Shaping a minibinder against MazF

A proline, its side chain closed into a rigid ring, sits in a surface loop of the target, the mRNA interferase MazF from Actinomycetes. The binder is a small protein of 84 residues.

Target sequence: MVNPRFGEVWNAPSGSVLPGGMLCLIVSSDDFNRIRRQYVIVEVVADQLSGDAIICDLGPIGVALTGAPFTVGSSWFAEAESPLAVLDKPIARRAADQIRAILGP

Starting binder: MDEVVRILREIAKSFSKIREVKPEAFISGVENTVKKKSPEIRELVVRVMRRVYEEEADPDEGLEVKDPEEFVELARKFLEEELN

Co-folded model of the target and the binder:
């Protein structure tokens, strides 16, 4: 059983709503993830095609689509063994901050 | 040559902000960096960087680029070997 944590980048499962082989970034807190067994994620793509999208640059692995977070359950990671990368905390917080900024007051 | 070295330095600097980079994520990031370059440059950079990953990465913990300039110097060494 894997334990996805804040700031980790994982493969999306095959057959998901994301294209196969797509990456996702965990943006929900470790406490939320543990208690709910649910994860708020954003898609990570190689580059952005639109100039108007809300995104967070993750460097070489791509850009996080922080304008479109969504929640998944633990079954999302059933085929996974480990994260593919772990972001430095400041980068992960920046992505989370962008998500907070799109929420209403 | 100068363009390839610039690309290698860009890669090293960009990965210094990410930890525990597994082989798949590293190669994907390298390919993404050079995706708009000529096929010759793309193939060369990927070959060089795959060798660098094999030399520097921990088999279990993956890659962390602690010193981008040391990483670049190793990459330049492998580049010279590939061009020879």
């Amino acid at each position: 059983m894997v334990n996805p944590r804040f700031g980790e980048v994982w493969n999306a499962p095959s057959g998901s709503v994301l294209p196969g082989g797509m990456l996702c970034l965990i943006v929900s807190s470790d406490d939320f993830n543990r208690i709910r067994r649910q994860y708020v994620i954003v898609e990570v793509v190689a580059d952005q095609l639109s100039g108007d999208a809300i995104i967070c640059d993750l460097g070489p692995i791509g850009v996080a689509l922080t304008g479109a977070p969504f929640t998944v359950g633990s079954s999302w990671f059933a085929e996974a063994e480990s994260p593919l990368a772990v972001l430095d905390k400041p980068i992960a917080r920046r992505a989370a901050d962008q998500i907070r900024a799109i929420l209403g007051p | 040559m100068d363009e390839v070295v610039r690309i290698l330095r860009e890669i090293a600097k960009s990965f210094s902000k990410i930890r525990e980079v597994k082989p798949e994520a590293f190669i994907s990031g390298v390919e993404n960096t050079v995706k708009k370059k000529s096929p010759e440059i793309r193939e060369l950079v990927v070959r060089v960087m795959r060798r660098v990953y094999e030399e520097e990465a921990d088999p279990d913990e993956g890659l962390e680029v602690k010193d981008p300039e040391e990483f670049v110097e190793l990459a330049r060494k492998f580049l010279e070997e590939e061009l020879n």

All structures and effects on binding here come from computation, not experiment. Each round alters the incumbent, the best design so far, and is judged against it. Changes carry forward only when they improve the prediction. The starting binder cannot be placed on the target with confidence.

Round 1. Good or bad for binding: F15->N, in the binder's first helix?

Result: Bad, by prediction. A small polar amide replaces an aromatic ring. Neither design has a reliable placement, so contacts cannot explain the decline.

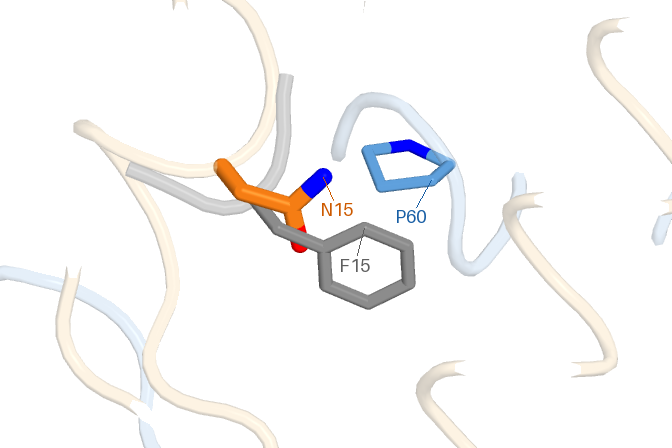
F15->N beside target P60, with the old side chain gray, the new one orange and target residues blue. Throughout, dashed lines are the polar contacts of just the one model drawn; the text follows the consensus of the predictions, so the two can differ.

Round 2. Does binding rise after F15->Y?

Result: No, it is predicted to fall. Tyrosine keeps the ring and adds only a hydroxyl, but the binding arrangement stays uncertain, leaving the cause open.

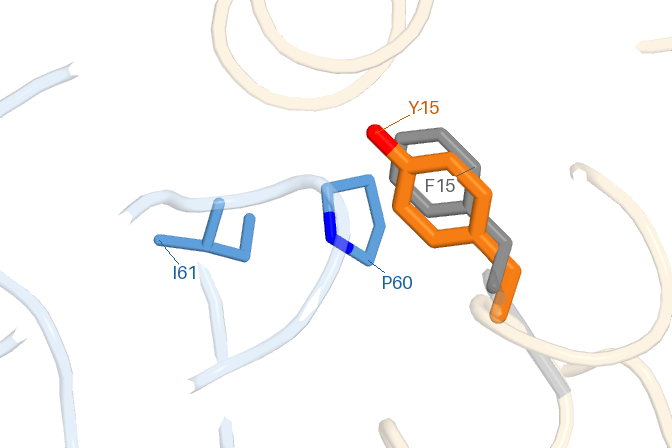
F15->Y with target P60 and I61.

Round 3. Would K17->L, in a binder loop, be expected to weaken binding?

Result: No, comparable binding is predicted. The model does now settle on an arrangement: L17 makes a backbone-to-backbone hydrogen bond with target D88 and rests against target I91. These contacts bring no clear gain, so K17 stays.

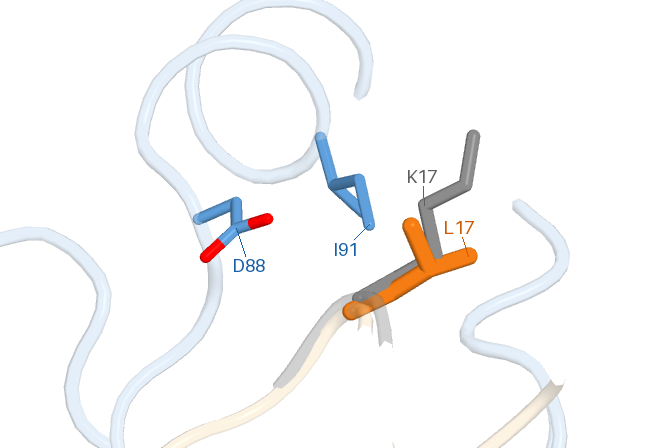
K17->L with target D88 and I91.

Round 4. Would F15->L hurt how this binder sticks to the target?

Result: Yes, it is predicted to hurt, again without a trustworthy placement. Leucine is nonpolar too, so the three replacements together suggest that phenylalanine's particular shape and unsubstituted ring matter.

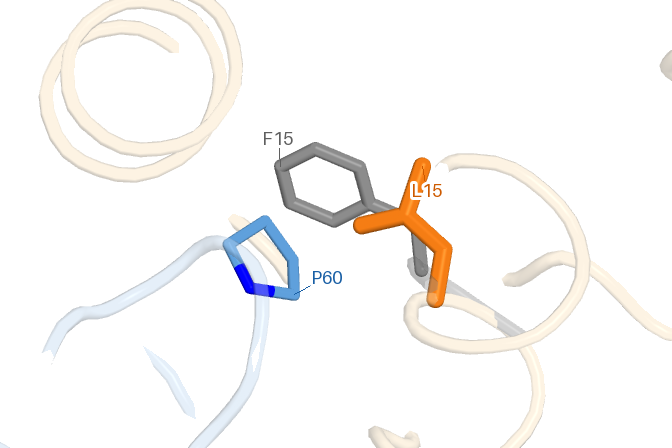
F15->L beside target P60.

Round 5. Is K17->E good or bad for binding?

Result: Neither, as modelled. Like leucine, E17 bonds to the backbone of target D88 and touches I91. Positive, nonpolar and negative side chains fare alike, suggesting that charge matters little here.

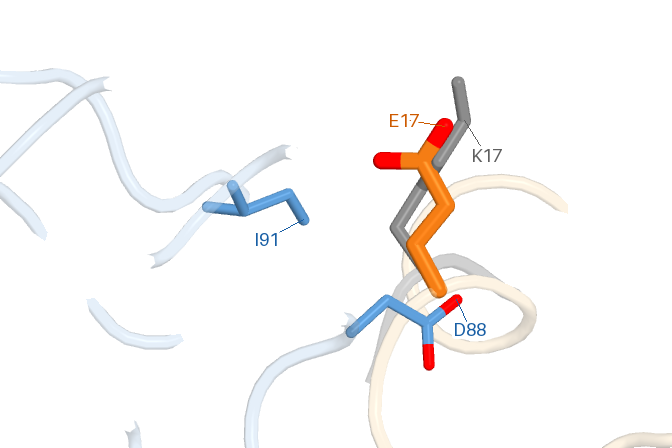
K17->E with target D88 and I91.

Round 6. Does binding rise after K17->G?

Result: Yes, predicted binding rises, and this variant becomes the incumbent. G17 makes the same backbone bond to target D88 without touching I91. Since leucine and glutamate also make that bond, it cannot explain the gain alone. Glycine tolerates unusual backbone angles and may let the loop meet the target with less strain.

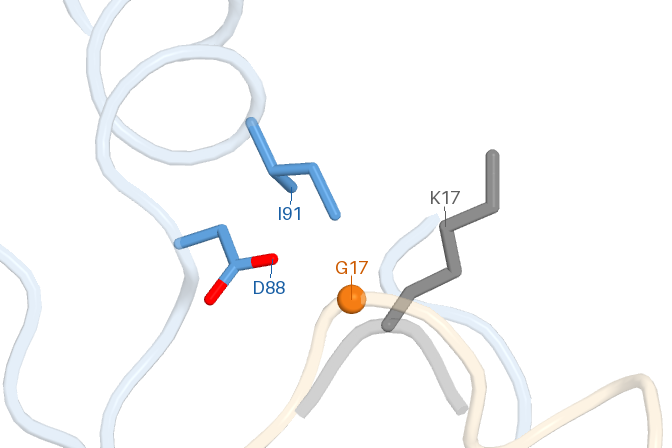
K17->G with target D88 and I91.

Round 7. Would one expect S14->L, in the binder's first helix, to bind less well than the incumbent?

Result: Yes, it is predicted to bind less well. S14 lies against target P60, and with leucine the binder has no dependable placement. The larger side chain may crowd the proline.

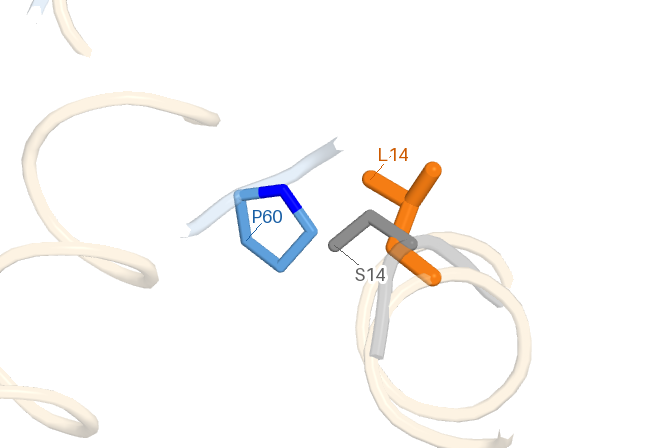
S14->L beside target P60.

Round 8. Would K22->F, in a binder loop, hurt binding?

Result: Yes, it is predicted to hurt badly. K22 hydrogen-bonds to the backbone of target P83, pairs its own backbone with L84 and leans on that leucine. With phenylalanine the whole arrangement becomes uncertain. A rigid ring with no hydrogen-bond donor probably cannot stand in for lysine's flexible chain and amine tip.

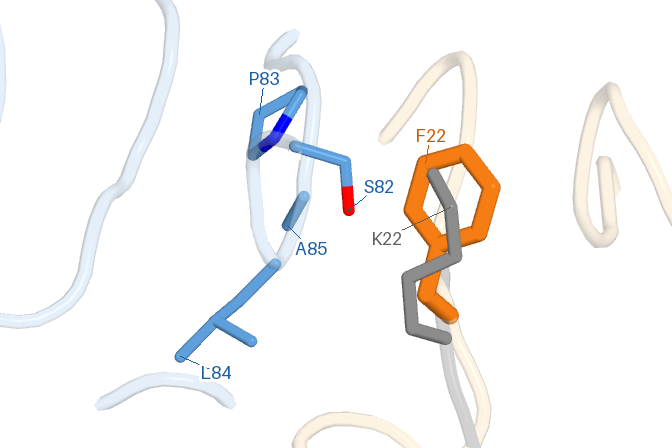
K22->F with target S82, P83, L84 and A85.

Round 9. Good or bad for binding: E20->K, in the binder's strand?

Result: Neither, by prediction, so E20 stays. Both residues rest on target V86, plausibly through the hydrocarbon stems they share. Elsewhere, binder K35 gains contact with target D47, without a net benefit.

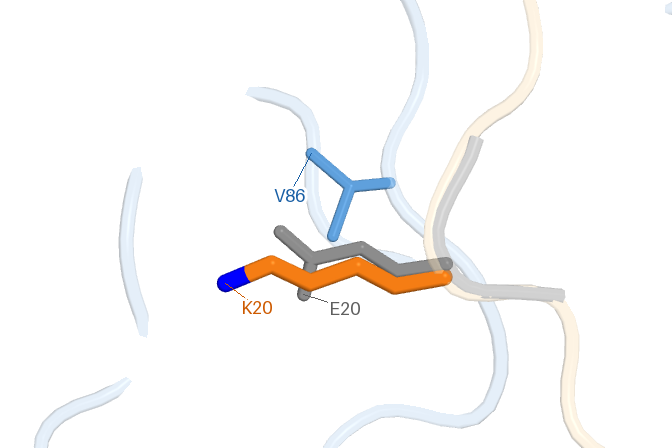
E20->K beside target V86.

Round 10. Does binding rise after G29->W, in the binder's second helix?

Result: Yes, computed binding rises sharply, and W29 joins G17 in the incumbent. Glycine only grazes target P60, whereas tryptophan covers P60, I61, L84 and A85. Its broad ring spans two stretches of the target chain, and burying this nonpolar patch is the likely source of the gain. Replacing glycine may also steady the helix.

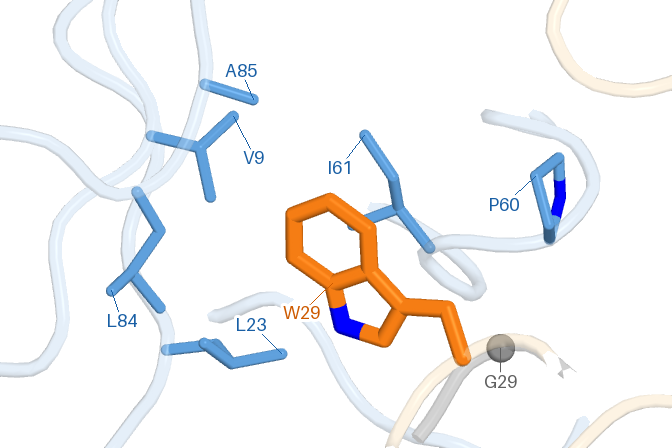
G29->W with target V9, L23, P60, I61, L84 and A85.

Round 11. Would E54->R, in the binder's third helix, be expected to weaken binding?

Result: Yes, predicted binding drops below the incumbent's. Neither residue makes lasting contact with the target, so the interface does not explain the cost of this charge reversal.

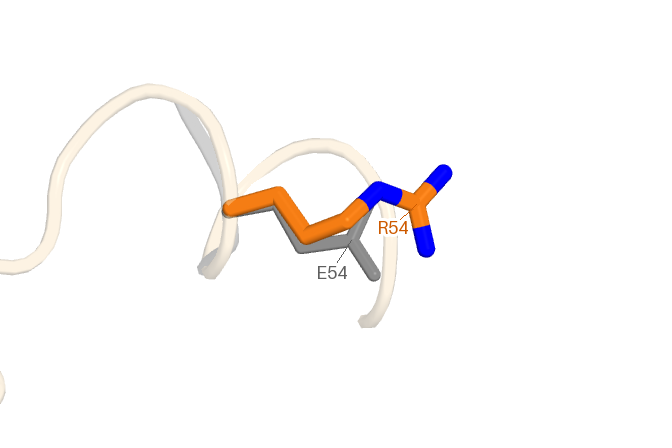
E54->R, with no target residue close enough to draw.

Round 12. Would E20->D hurt the binder's hold?

Result: Yes, it is predicted to hurt. D20 still touches target V86, but neighbouring binder R19 loses its salt bridge to target D88. Aspartate is shorter and generally less suited to strands, so it may disturb the local geometry.

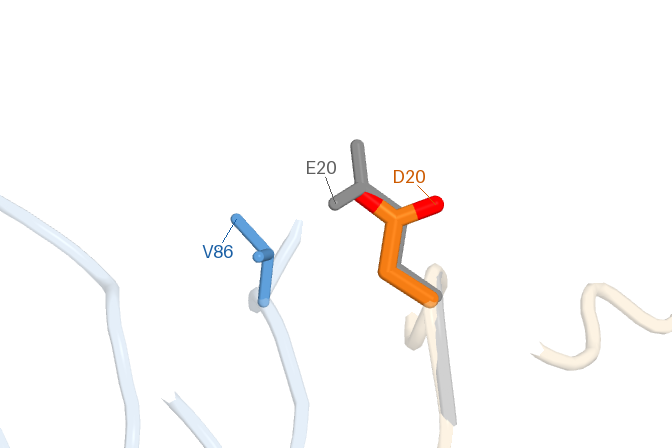
E20->D beside target V86.

Round 13. Good or bad for binding: S14->V + F15->T + G17->N?

Result: Very bad, as modelled. In the incumbent, S14 and F15 press on target P60 while G17 bonds to D88; the variant cannot be placed reliably. Two beta-branched residues may strain the helix, and the loop loses glycine's freedom, but no single change can be blamed.

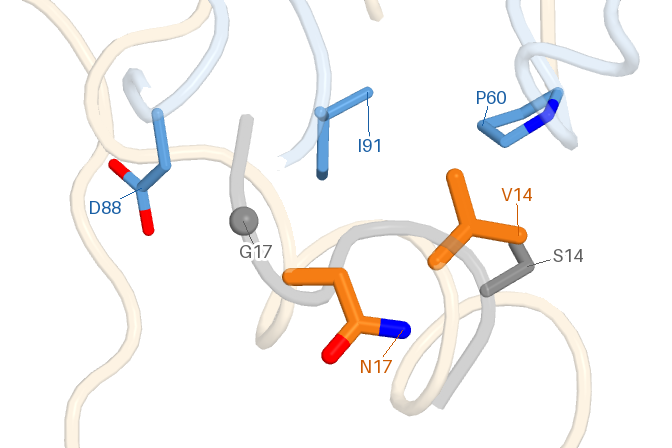
G17->N and S14->V, laid onto the earlier design's pose, with target P60, D88 and I91.

Round 14. Does binding rise after E20->F?

Result: No, predicted binding stays flat. F20 leaves target V86 and only brushes P60, L84 and A85. Binder V21 gains contact with target P83 and L84, including a backbone bond to L84, while S14 loses P60 and R19 loses its salt bridge to D88. Gains and losses appear to cancel, and E20 stays.

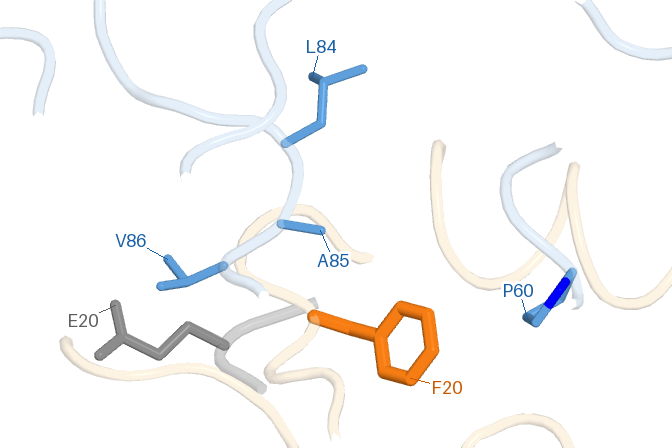
E20->F with target P60, L84, A85 and V86.

Round 15. Would one expect S14->Y + S16->L + N32->F to bind less well than the incumbent?

Result: Yes, it is expected to bind far less well. Beforehand, binder S14 meets target P60, loop residue S16 grazes I91, and N32 in the second helix hydrogen-bonds to the backbone of target A46. Afterwards, no placement is convincing. Crowding or the loss of asparagine's amide could be responsible, but their effects cannot be separated.

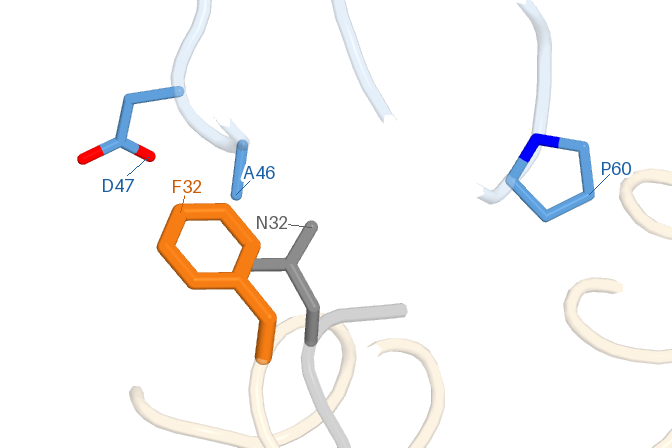
N32->F with target A46, D47 and P60.

Round 16. Would L63->F, in a binder loop, hurt binding?

Result: No, no real effect is predicted, and L63 stays. Neither side chain touches the target consistently. Binder K22 and N32 pick up hydrogen bonds to the backbones of target P83 and P60, respectively, with no evident benefit.

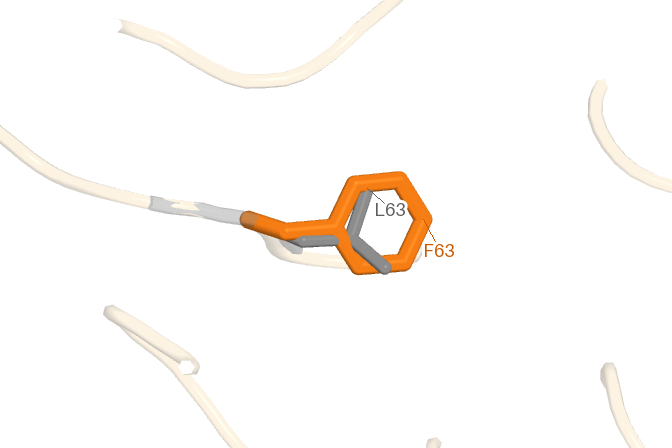
L63->F, with no target residue close enough to draw.

Round 17. Good or bad for binding: E20->F + E54->R + L63->F?

Result: Good, by prediction, and all three enter the incumbent. The contacts shift as in round 14: F20 trades target V86 for glancing contacts, binder V21 gains P83 and L84, and the S14 contact and R19 salt bridge disappear. R54 and F63 make no sustained target contact. Singly, two changes are neutral and one is harmful, so the gain seems to depend on their combination, for reasons the contacts do not reveal.

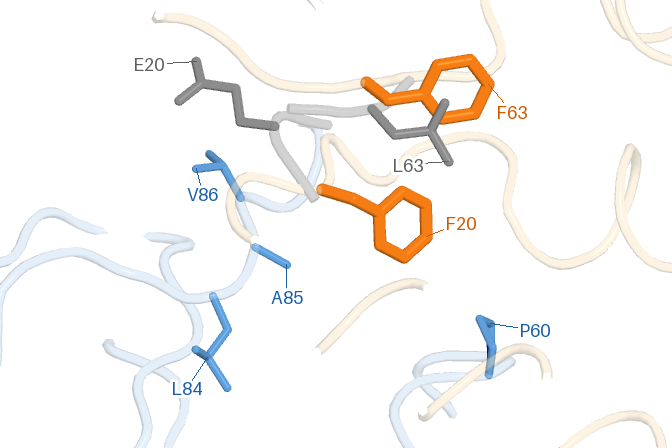
E20->F and L63->F with target P60, L84, A85 and V86.

Round 18. Does binding rise after F20->I?

Result: No, it is predicted to fall, so F20 stays. I20 still brushes target L84 and A85 but no longer reaches P60. Binder S14 regains P60, while V21 loses A85. The branched side chain may seat the neighbouring valine less snugly.

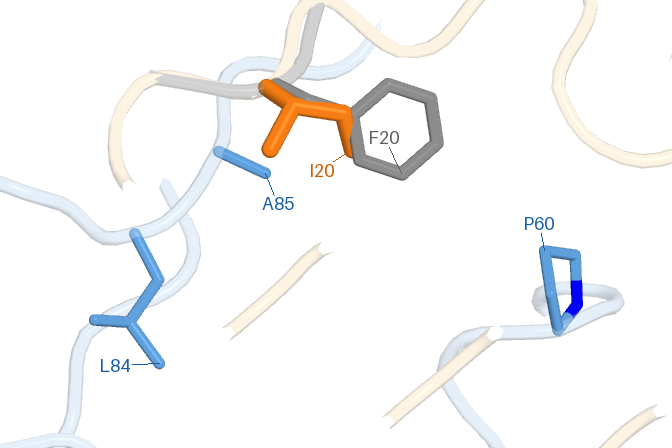
F20->I with target P60, L84 and A85.

The best design comes from round 17. It carries K17->G + E20->F + G29->W + E54->R + L63->F, has a confidently modelled interface and is predicted to bind far better than the starting binder.

Final binder: MDEVVRILREIAKSFSGIRFVKPEAFISWVENTVKKKSPEIRELVVRVMRRVYREEADPDEGFEVKDPEEFVELARKFLEEELN

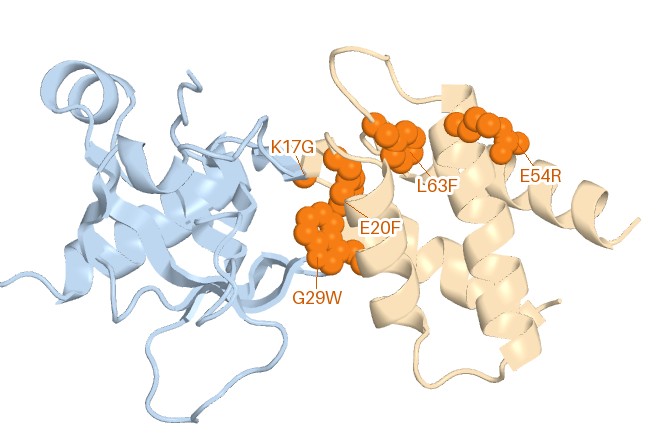
The whole final complex, with the target pale blue, the binder pale orange and side chains that differ from the start as orange spheres.

The predictions favor a binder that pairs with the target's backbone and covers the nonpolar patch beside it. Binder G17 bonds to the backbone of target D88, R19 to V86, and V21 and K22 to L84. Binder F15, I18, A25 and W29 supply nonpolar cover across target P60, I61, L84, A85 and L87, with the large ring at 29 giving the strongest single improvement.

They also favor glycine at binder position 17, phenylalanine at 15, a small residue at 14 and the flexible lysine at 22. Position 20 accepts glutamate, lysine or phenylalanine, the last showing a gain only when combined with R54 and F63. They argue against aspartate or isoleucine at 20, bulk at 14, an aromatic ring at 22, and even close substitutes for F15.